Student: A leucine in a target loop sits against both a strand and a helix of this 65-residue minibinder. The target is the phage gp6-like head-tail connector protein from an Alphaproteobacteria bacterium.

Target sequence: MQLNRITAPAAEPVTLAEAKAHARIDIADDDALITRCIAAAREWVEAETGRALMTQTWRLTLDAWPDGGAVILRRPPVQSVAEIRTFTAGGVAAIWVASNYGLALGREPQALMRVSAAWPVPGRTRAGIEIDITCGYGALPTDVPAVLRQAVLVQTARLYARRGEDEAAAPLDVLAMIAPYRVITL

Starting binder: MEKLKKLIKALKKEGYDFILVYNAAANTLHLFVFEDPDSKIPIGSVSVSAKESATPKELAKEFLS

How do they meet?

Tutor: All structures and binding effects here are computed from a model's assessment of the interface, not measured. That leucine is target Leu105. The binder's first strand pairs with the target, Leu20 and Tyr22 making backbone hydrogen bonds to Leu105 and Leu103. Every residue we mention above position 65 is the target's; the rest are the binder's. Each step is compared with the template, the best design so far.

Student: What comes of p.Asp17Tyr, p.Ala26Lys and p.Ser45Lys?

Tutor: Predicted binding is improved, and this becomes the template. Two previously idle positions reach the target: Lys26, in a loop, rests on Ser99, and Lys45, on the third strand, hydrogen-bonds to the Val115 backbone. Position 17 stays out of contact. Lysine's reach may help, though no swap is isolated.

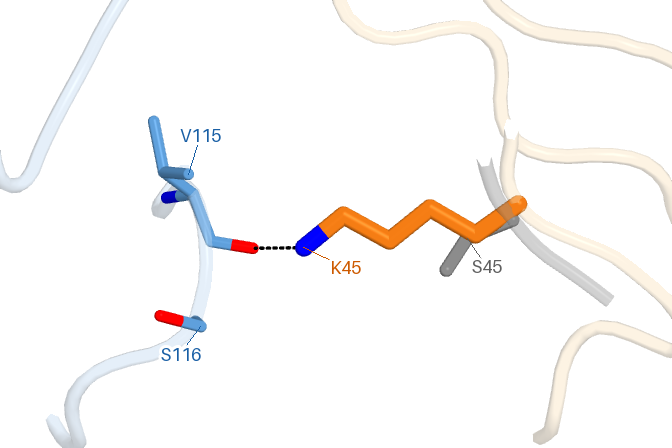
The p.Ser45Lys swap near Val115 and Ser116, with the old side chain gray, the new one orange and target residues blue. In every panel, a dashed line is a polar contact in that particular model; the text goes by what most predictions agree on, which may be fewer bonds.

Student: And p.Ile19Tyr, p.Asn23Leu and p.Phe32Asp?

Tutor: That ranks far lower. Asn23 hydrogen-bonds to the backbone of Ala98, Ser99 and Tyr101, whereas leucine lies against Gly102 and Val115. Tyr19 keeps Met113 but loses Ala104. On the second strand, Asp32 gives up phenylalanine's contact with Val115, plausibly because a short, charged group suits that nonpolar surface poorly.

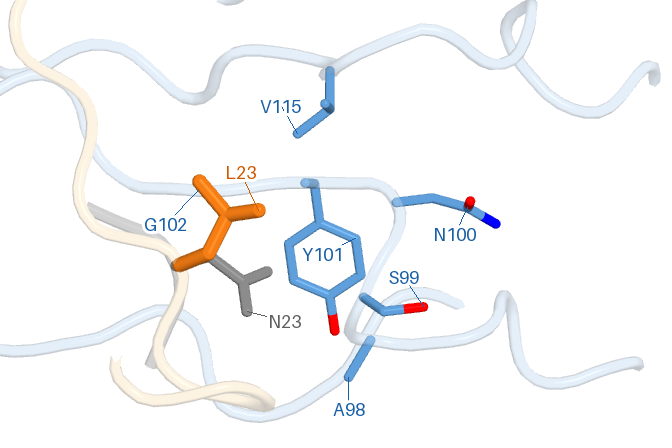
The p.Asn23Leu swap with target Ala98 to Gly102 and Val115.

Student: What about p.Leu20Phe, p.Tyr22Ser and p.Ala60Val?

Tutor: The calculation strongly disfavors them. The backbone pairing survives, but Phe20 and the unchanged Leu64 stop nestling against Leu105, while Val60 on the second helix presses closer than alanine does. Disturbed packing around that leucine may be the cost, despite new contacts from Tyr17 to Arg107 and Val21 to Ala104.

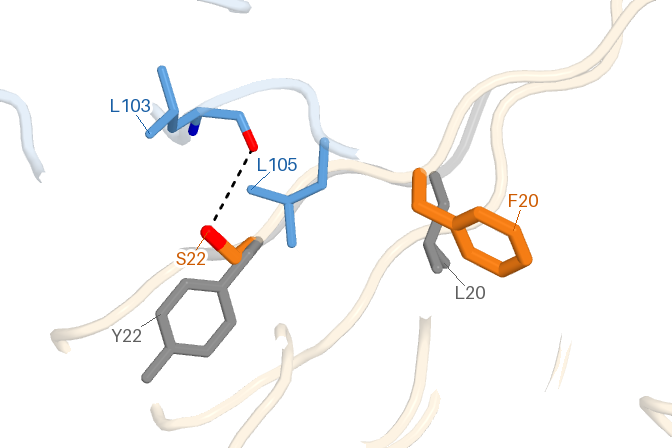
The p.Tyr22Ser and p.Leu20Phe swaps beside target Leu103 and Leu105.

Student: How do p.Leu20Phe, p.Val21Ile and p.Lys45Arg fare?

Tutor: The variant is predicted to bind much worse. Phe20 holds Leu105 this time, and Ile21 retains Gly102 and Met113. Arg45 loses the hydrogen bond to Val115 and only grazes the target, which may explain part of the drop.

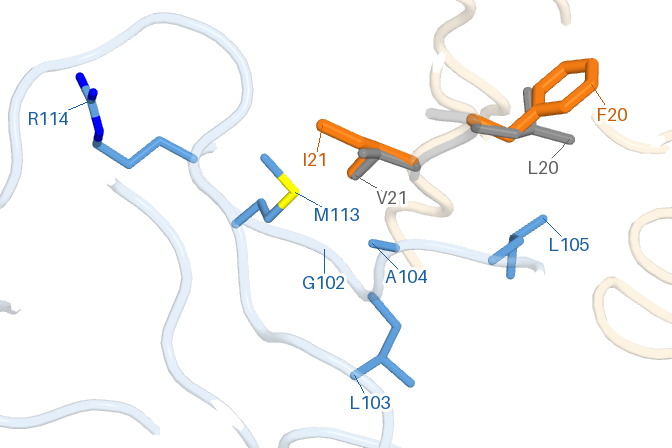
The p.Val21Ile and p.Leu20Phe swaps with target Gly102, Leu105 and Met113.

Student: And the step with p.Tyr22Trp and p.Ala25Leu?

Tutor: Predicted binding is sharply reduced. Trp22 adds packing against Leu103, and Leu25 still meets Ala98, but the binder shifts and Asn23 parts from Ser99. The added bulk perhaps fits only by displacing the binder.

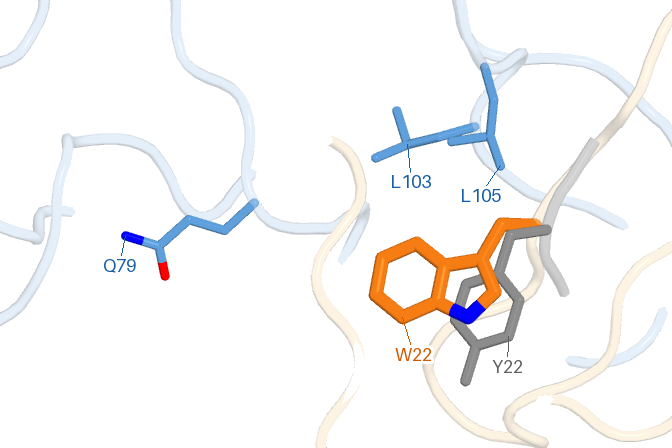
The p.Tyr22Trp swap near target Gln79, Leu103 and Leu105.

Student: What of p.Val21Asn, p.Lys26His and p.Lys45Arg?

Tutor: They rank far lower. The binder cannot be placed reliably, so its new contacts are unknown. In the template, Val21 covers Gly102 and Met113, where a polar amide is probably costly to bury. The lysines that reach Ser99 and Val115 go too.

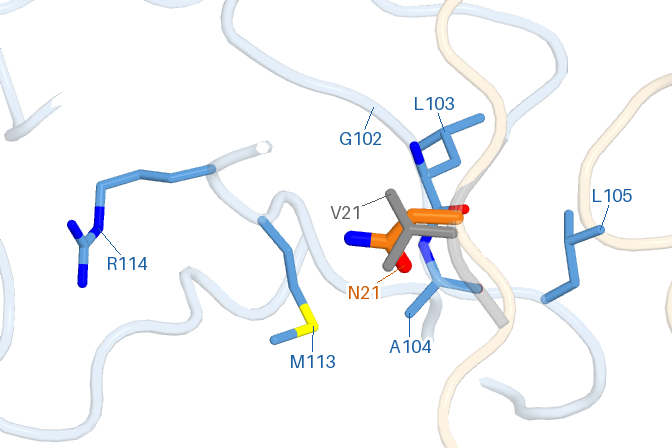
The p.Val21Asn swap, overlaid on the template's pose, near target Gly102 and Met113.

Student: Suppose the swaps are p.Ile19Leu, p.Leu20Lys and p.Lys26Ser?

Tutor: Predicted binding is greatly reduced, again with no dependable arrangement. Lys20 puts a charge where leucine meets Leu105, a likely mismatch, though the template's contacts from Ile19 to Ala104 and Met113, and from Lys26 to Ser99, could also suffer.

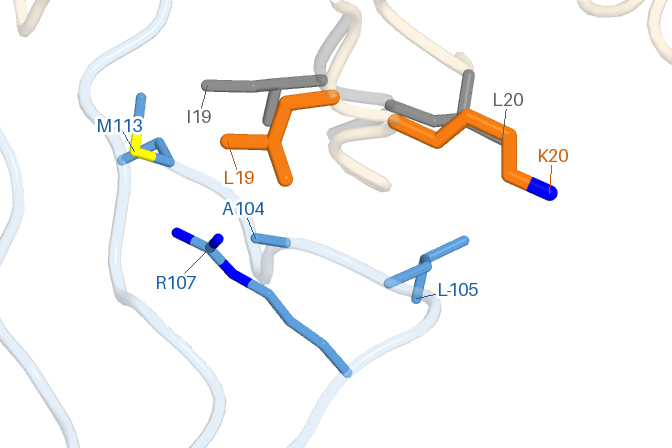
The p.Leu20Lys and p.Ile19Leu swaps with target Ala104, Leu105 and Met113.

Student: How about p.Ile19Val, p.Ala25Glu and p.Leu59Lys?

Tutor: This step is heavily disfavored by the calculation. Val19 keeps isoleucine's partners, Glu25 touches Ser99 as well as Ala98, and Lys59 loses a faint contact with Leu105 as Ala60 settles against it. These contacts don't explain so large a fall.

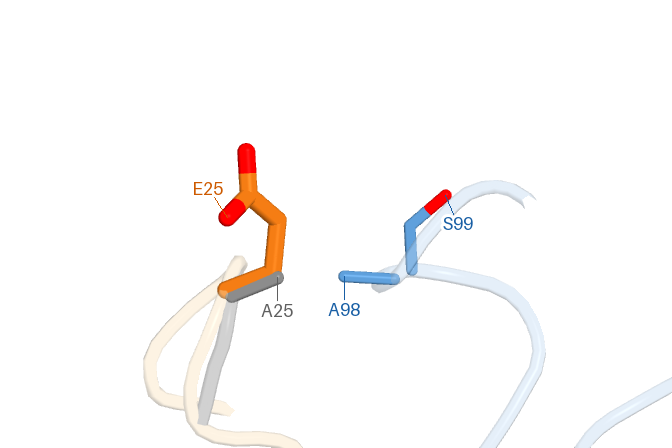
The p.Ala25Glu swap beside target Ala98 and Ser99.

Student: And p.Asn23Tyr with p.Ala60Met?

Tutor: The pair ranks far lower, and the binder's placement is uncertain. Asn23 sits close to the target backbone and Ala60 skims Leu105 and Gly106, so larger side chains may crowd either spot.

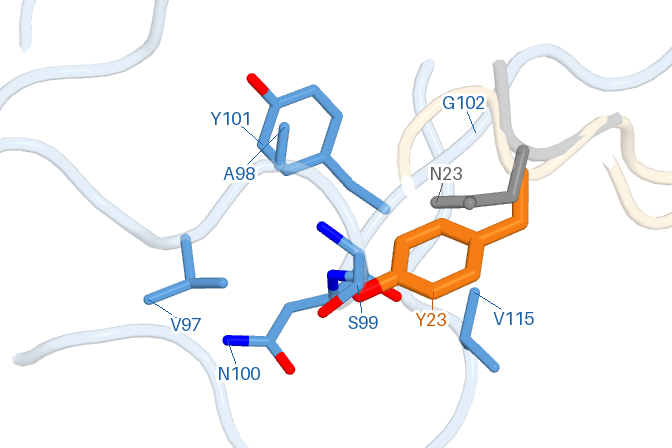
The p.Asn23Tyr swap, overlaid on the template's pose, near target Val97 to Gly102 and Val115.

Student: What do p.Leu20Phe and p.Phe32Lys do?

Tutor: They leave the design predicted to bind much worse, without a trustworthy pose. A charge replaces the ring lying on Val115, and a ring replaces the leucine on Leu105. Every Phe20 variant so far fares badly, though always alongside other swaps.

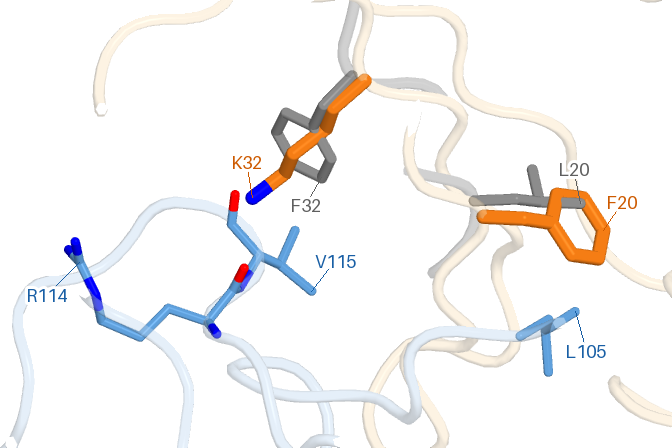
The p.Leu20Phe and p.Phe32Lys swaps, overlaid on the template's pose, with target Leu105 and Val115.

Student: What happens with p.Val21Met, p.Tyr22Thr and p.Asn23Ser?

Tutor: Predicted binding is steeply reduced. Met21 spreads onto Leu103, Ala104 and Val115, Thr22 preserves the pairing, and Ala24 gains a backbone hydrogen bond to Tyr101. However, Ser23 only brushes the target, and Lys26 leaves Ser99. Broader contact need not mean a better fit.

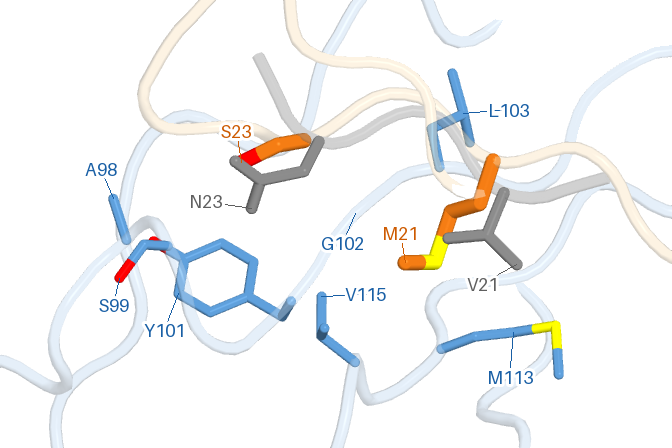
The p.Val21Met and p.Asn23Ser swaps with target Ser99, Tyr101, Met113 and Val115.

Student: And p.Tyr22Val, p.Asn23Tyr and p.Leu64Tyr?

Tutor: The calculation strongly disfavors these and settles on no convincing pose. Tyr22 and Leu64 both touch Leu105 in the template, so its surroundings may be disrupted, and tyrosine may again be too large at 23.

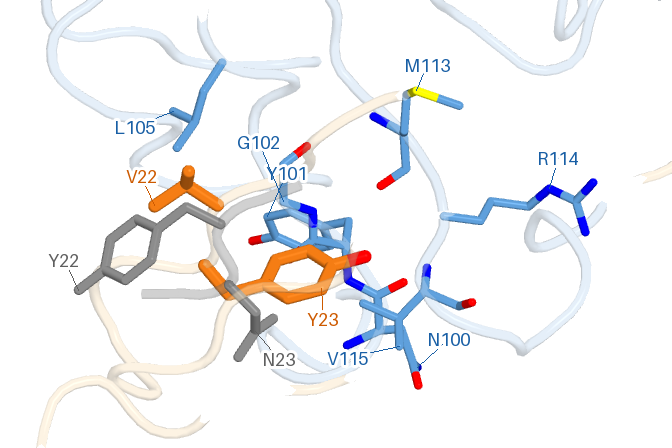
The p.Asn23Tyr and p.Tyr22Val swaps, overlaid on the template's pose, near target Tyr101, Gly102 and Leu105.

Student: What about p.Asn23Val, p.Ala24Gln and p.Ile41Glu?

Tutor: This ranks higher and becomes the template. Val23 trades asparagine's hydrogen bonds for packing against Ser99 and Tyr101, so those bonds appear dispensable. Valine is compact and favors strands, which may suit this spot. Gln24 newly grazes Ser80, and loop position 41 stays clear of the target, but the credit belongs to the set.

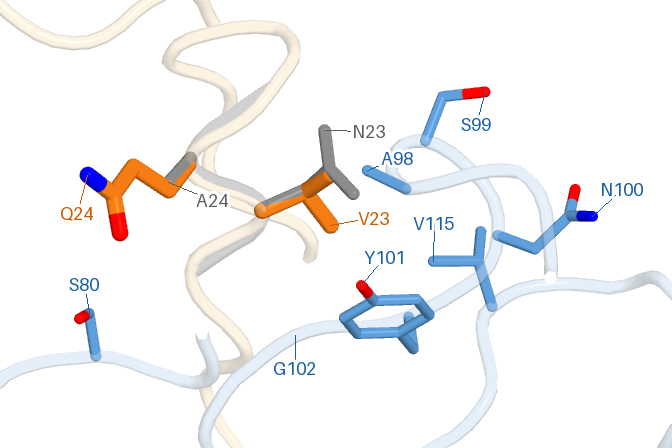
The p.Asn23Val and p.Ala24Gln swaps with target Ser80, Ser99 and Tyr101.

Student: How do p.Ile19Met, p.Val23Leu and p.Ala60Glu compare?

Tutor: They rank lower. Met19 rests more fully on Met113, Glu60 hydrogen-bonds to the Gly106 backbone, and Leu59 meets Leu105. But Leu23 exchanges Ser99 for Val115, and His30 loses Val115. Leucine at 23 reaches Val115 in both variants carrying it, suggesting a poorer fit than valine's.

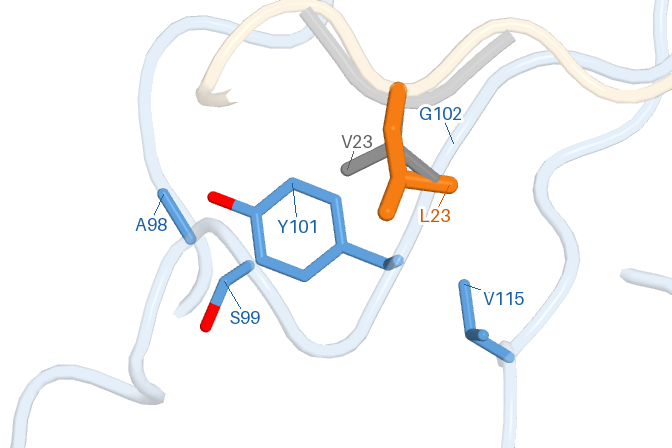
The p.Val23Leu swap near target Ser99, Tyr101 and Val115.

Student: And p.Pro37Ala with p.Asp38Glu?

Tutor: Predicted binding is essentially unchanged, so the template stays. Neither loop position has a lasting target contact, before or after.

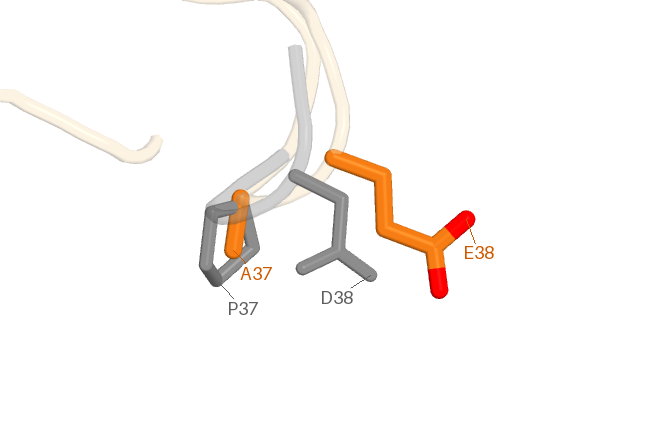
The p.Pro37Ala and p.Asp38Glu swaps, with no target residue close enough to draw.

Student: What of p.Asp36Asn and p.Phe63Tyr?

Tutor: The calculation favors them, and both join the template. One removes a loop charge and the other adds a hydroxyl on the second helix. Neither position engages the target in either form, so contacts leave the gain unexplained.

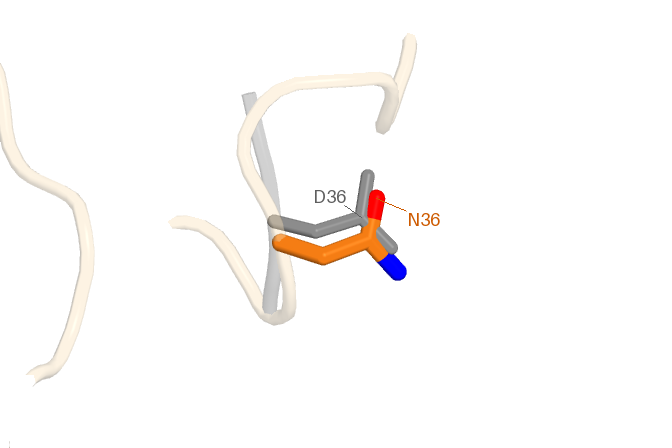
The p.Asp36Asn swap, with no target residue near enough to show.

Student: And p.Ser39Ala with p.Val48Ala?

Tutor: They rank about level and are not kept. Both trim side chains, in a loop and the third strand, that have no steady hold on the target before or after.

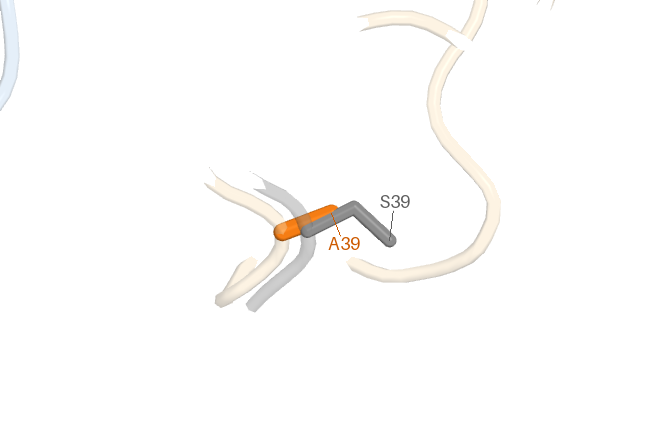
The p.Ser39Ala swap, with no target residue within drawing range.

Student: Which design is best overall?

Tutor: The one carrying p.Asp17Tyr, p.Asn23Val, p.Ala24Gln, p.Ala26Lys, p.Asp36Asn, p.Ile41Glu, p.Ser45Lys and p.Phe63Tyr. It is predicted to bind far better than the start, with a confidently modelled interface.

Final binder: MEKLKKLIKALKKEGYYFILVYVQAKNTLHLFVFENPDSKEPIGKVSVSAKESATPKELAKEYLS

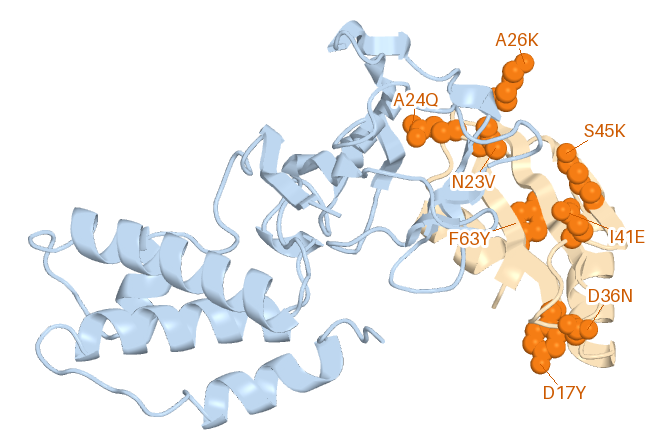
The whole final complex, target pale blue and binder pale orange, with side chains that differ from the start as orange spheres.

Student: So what does this target want from a binder?

Tutor: The predictions favor a strand paired with the backbone of target Leu103 and Leu105, surrounded by well-fitted, largely nonpolar side chains. On the binder, Leu20, Tyr22 and Leu64 gather around Leu105, Pro56 meets Leu103, Val21 covers Gly102 and Met113, and the rings of His30 and Phe32 lie on Val115. Facing Ala98, Ser99 and Tyr101, the favored combination is compact Val23, small Ala25 and long Lys26. Lys45 is retained, though its hydrogen bond is not among the final contacts.

The predictions disfavor variants with charge at 20 or 32, phenylalanine at 20, leucine or tyrosine at 23, larger residues at 25 or 60, or replacements for Ile19, Val21 or Tyr22. Since the swaps come in groups, each of those cautions is an inference.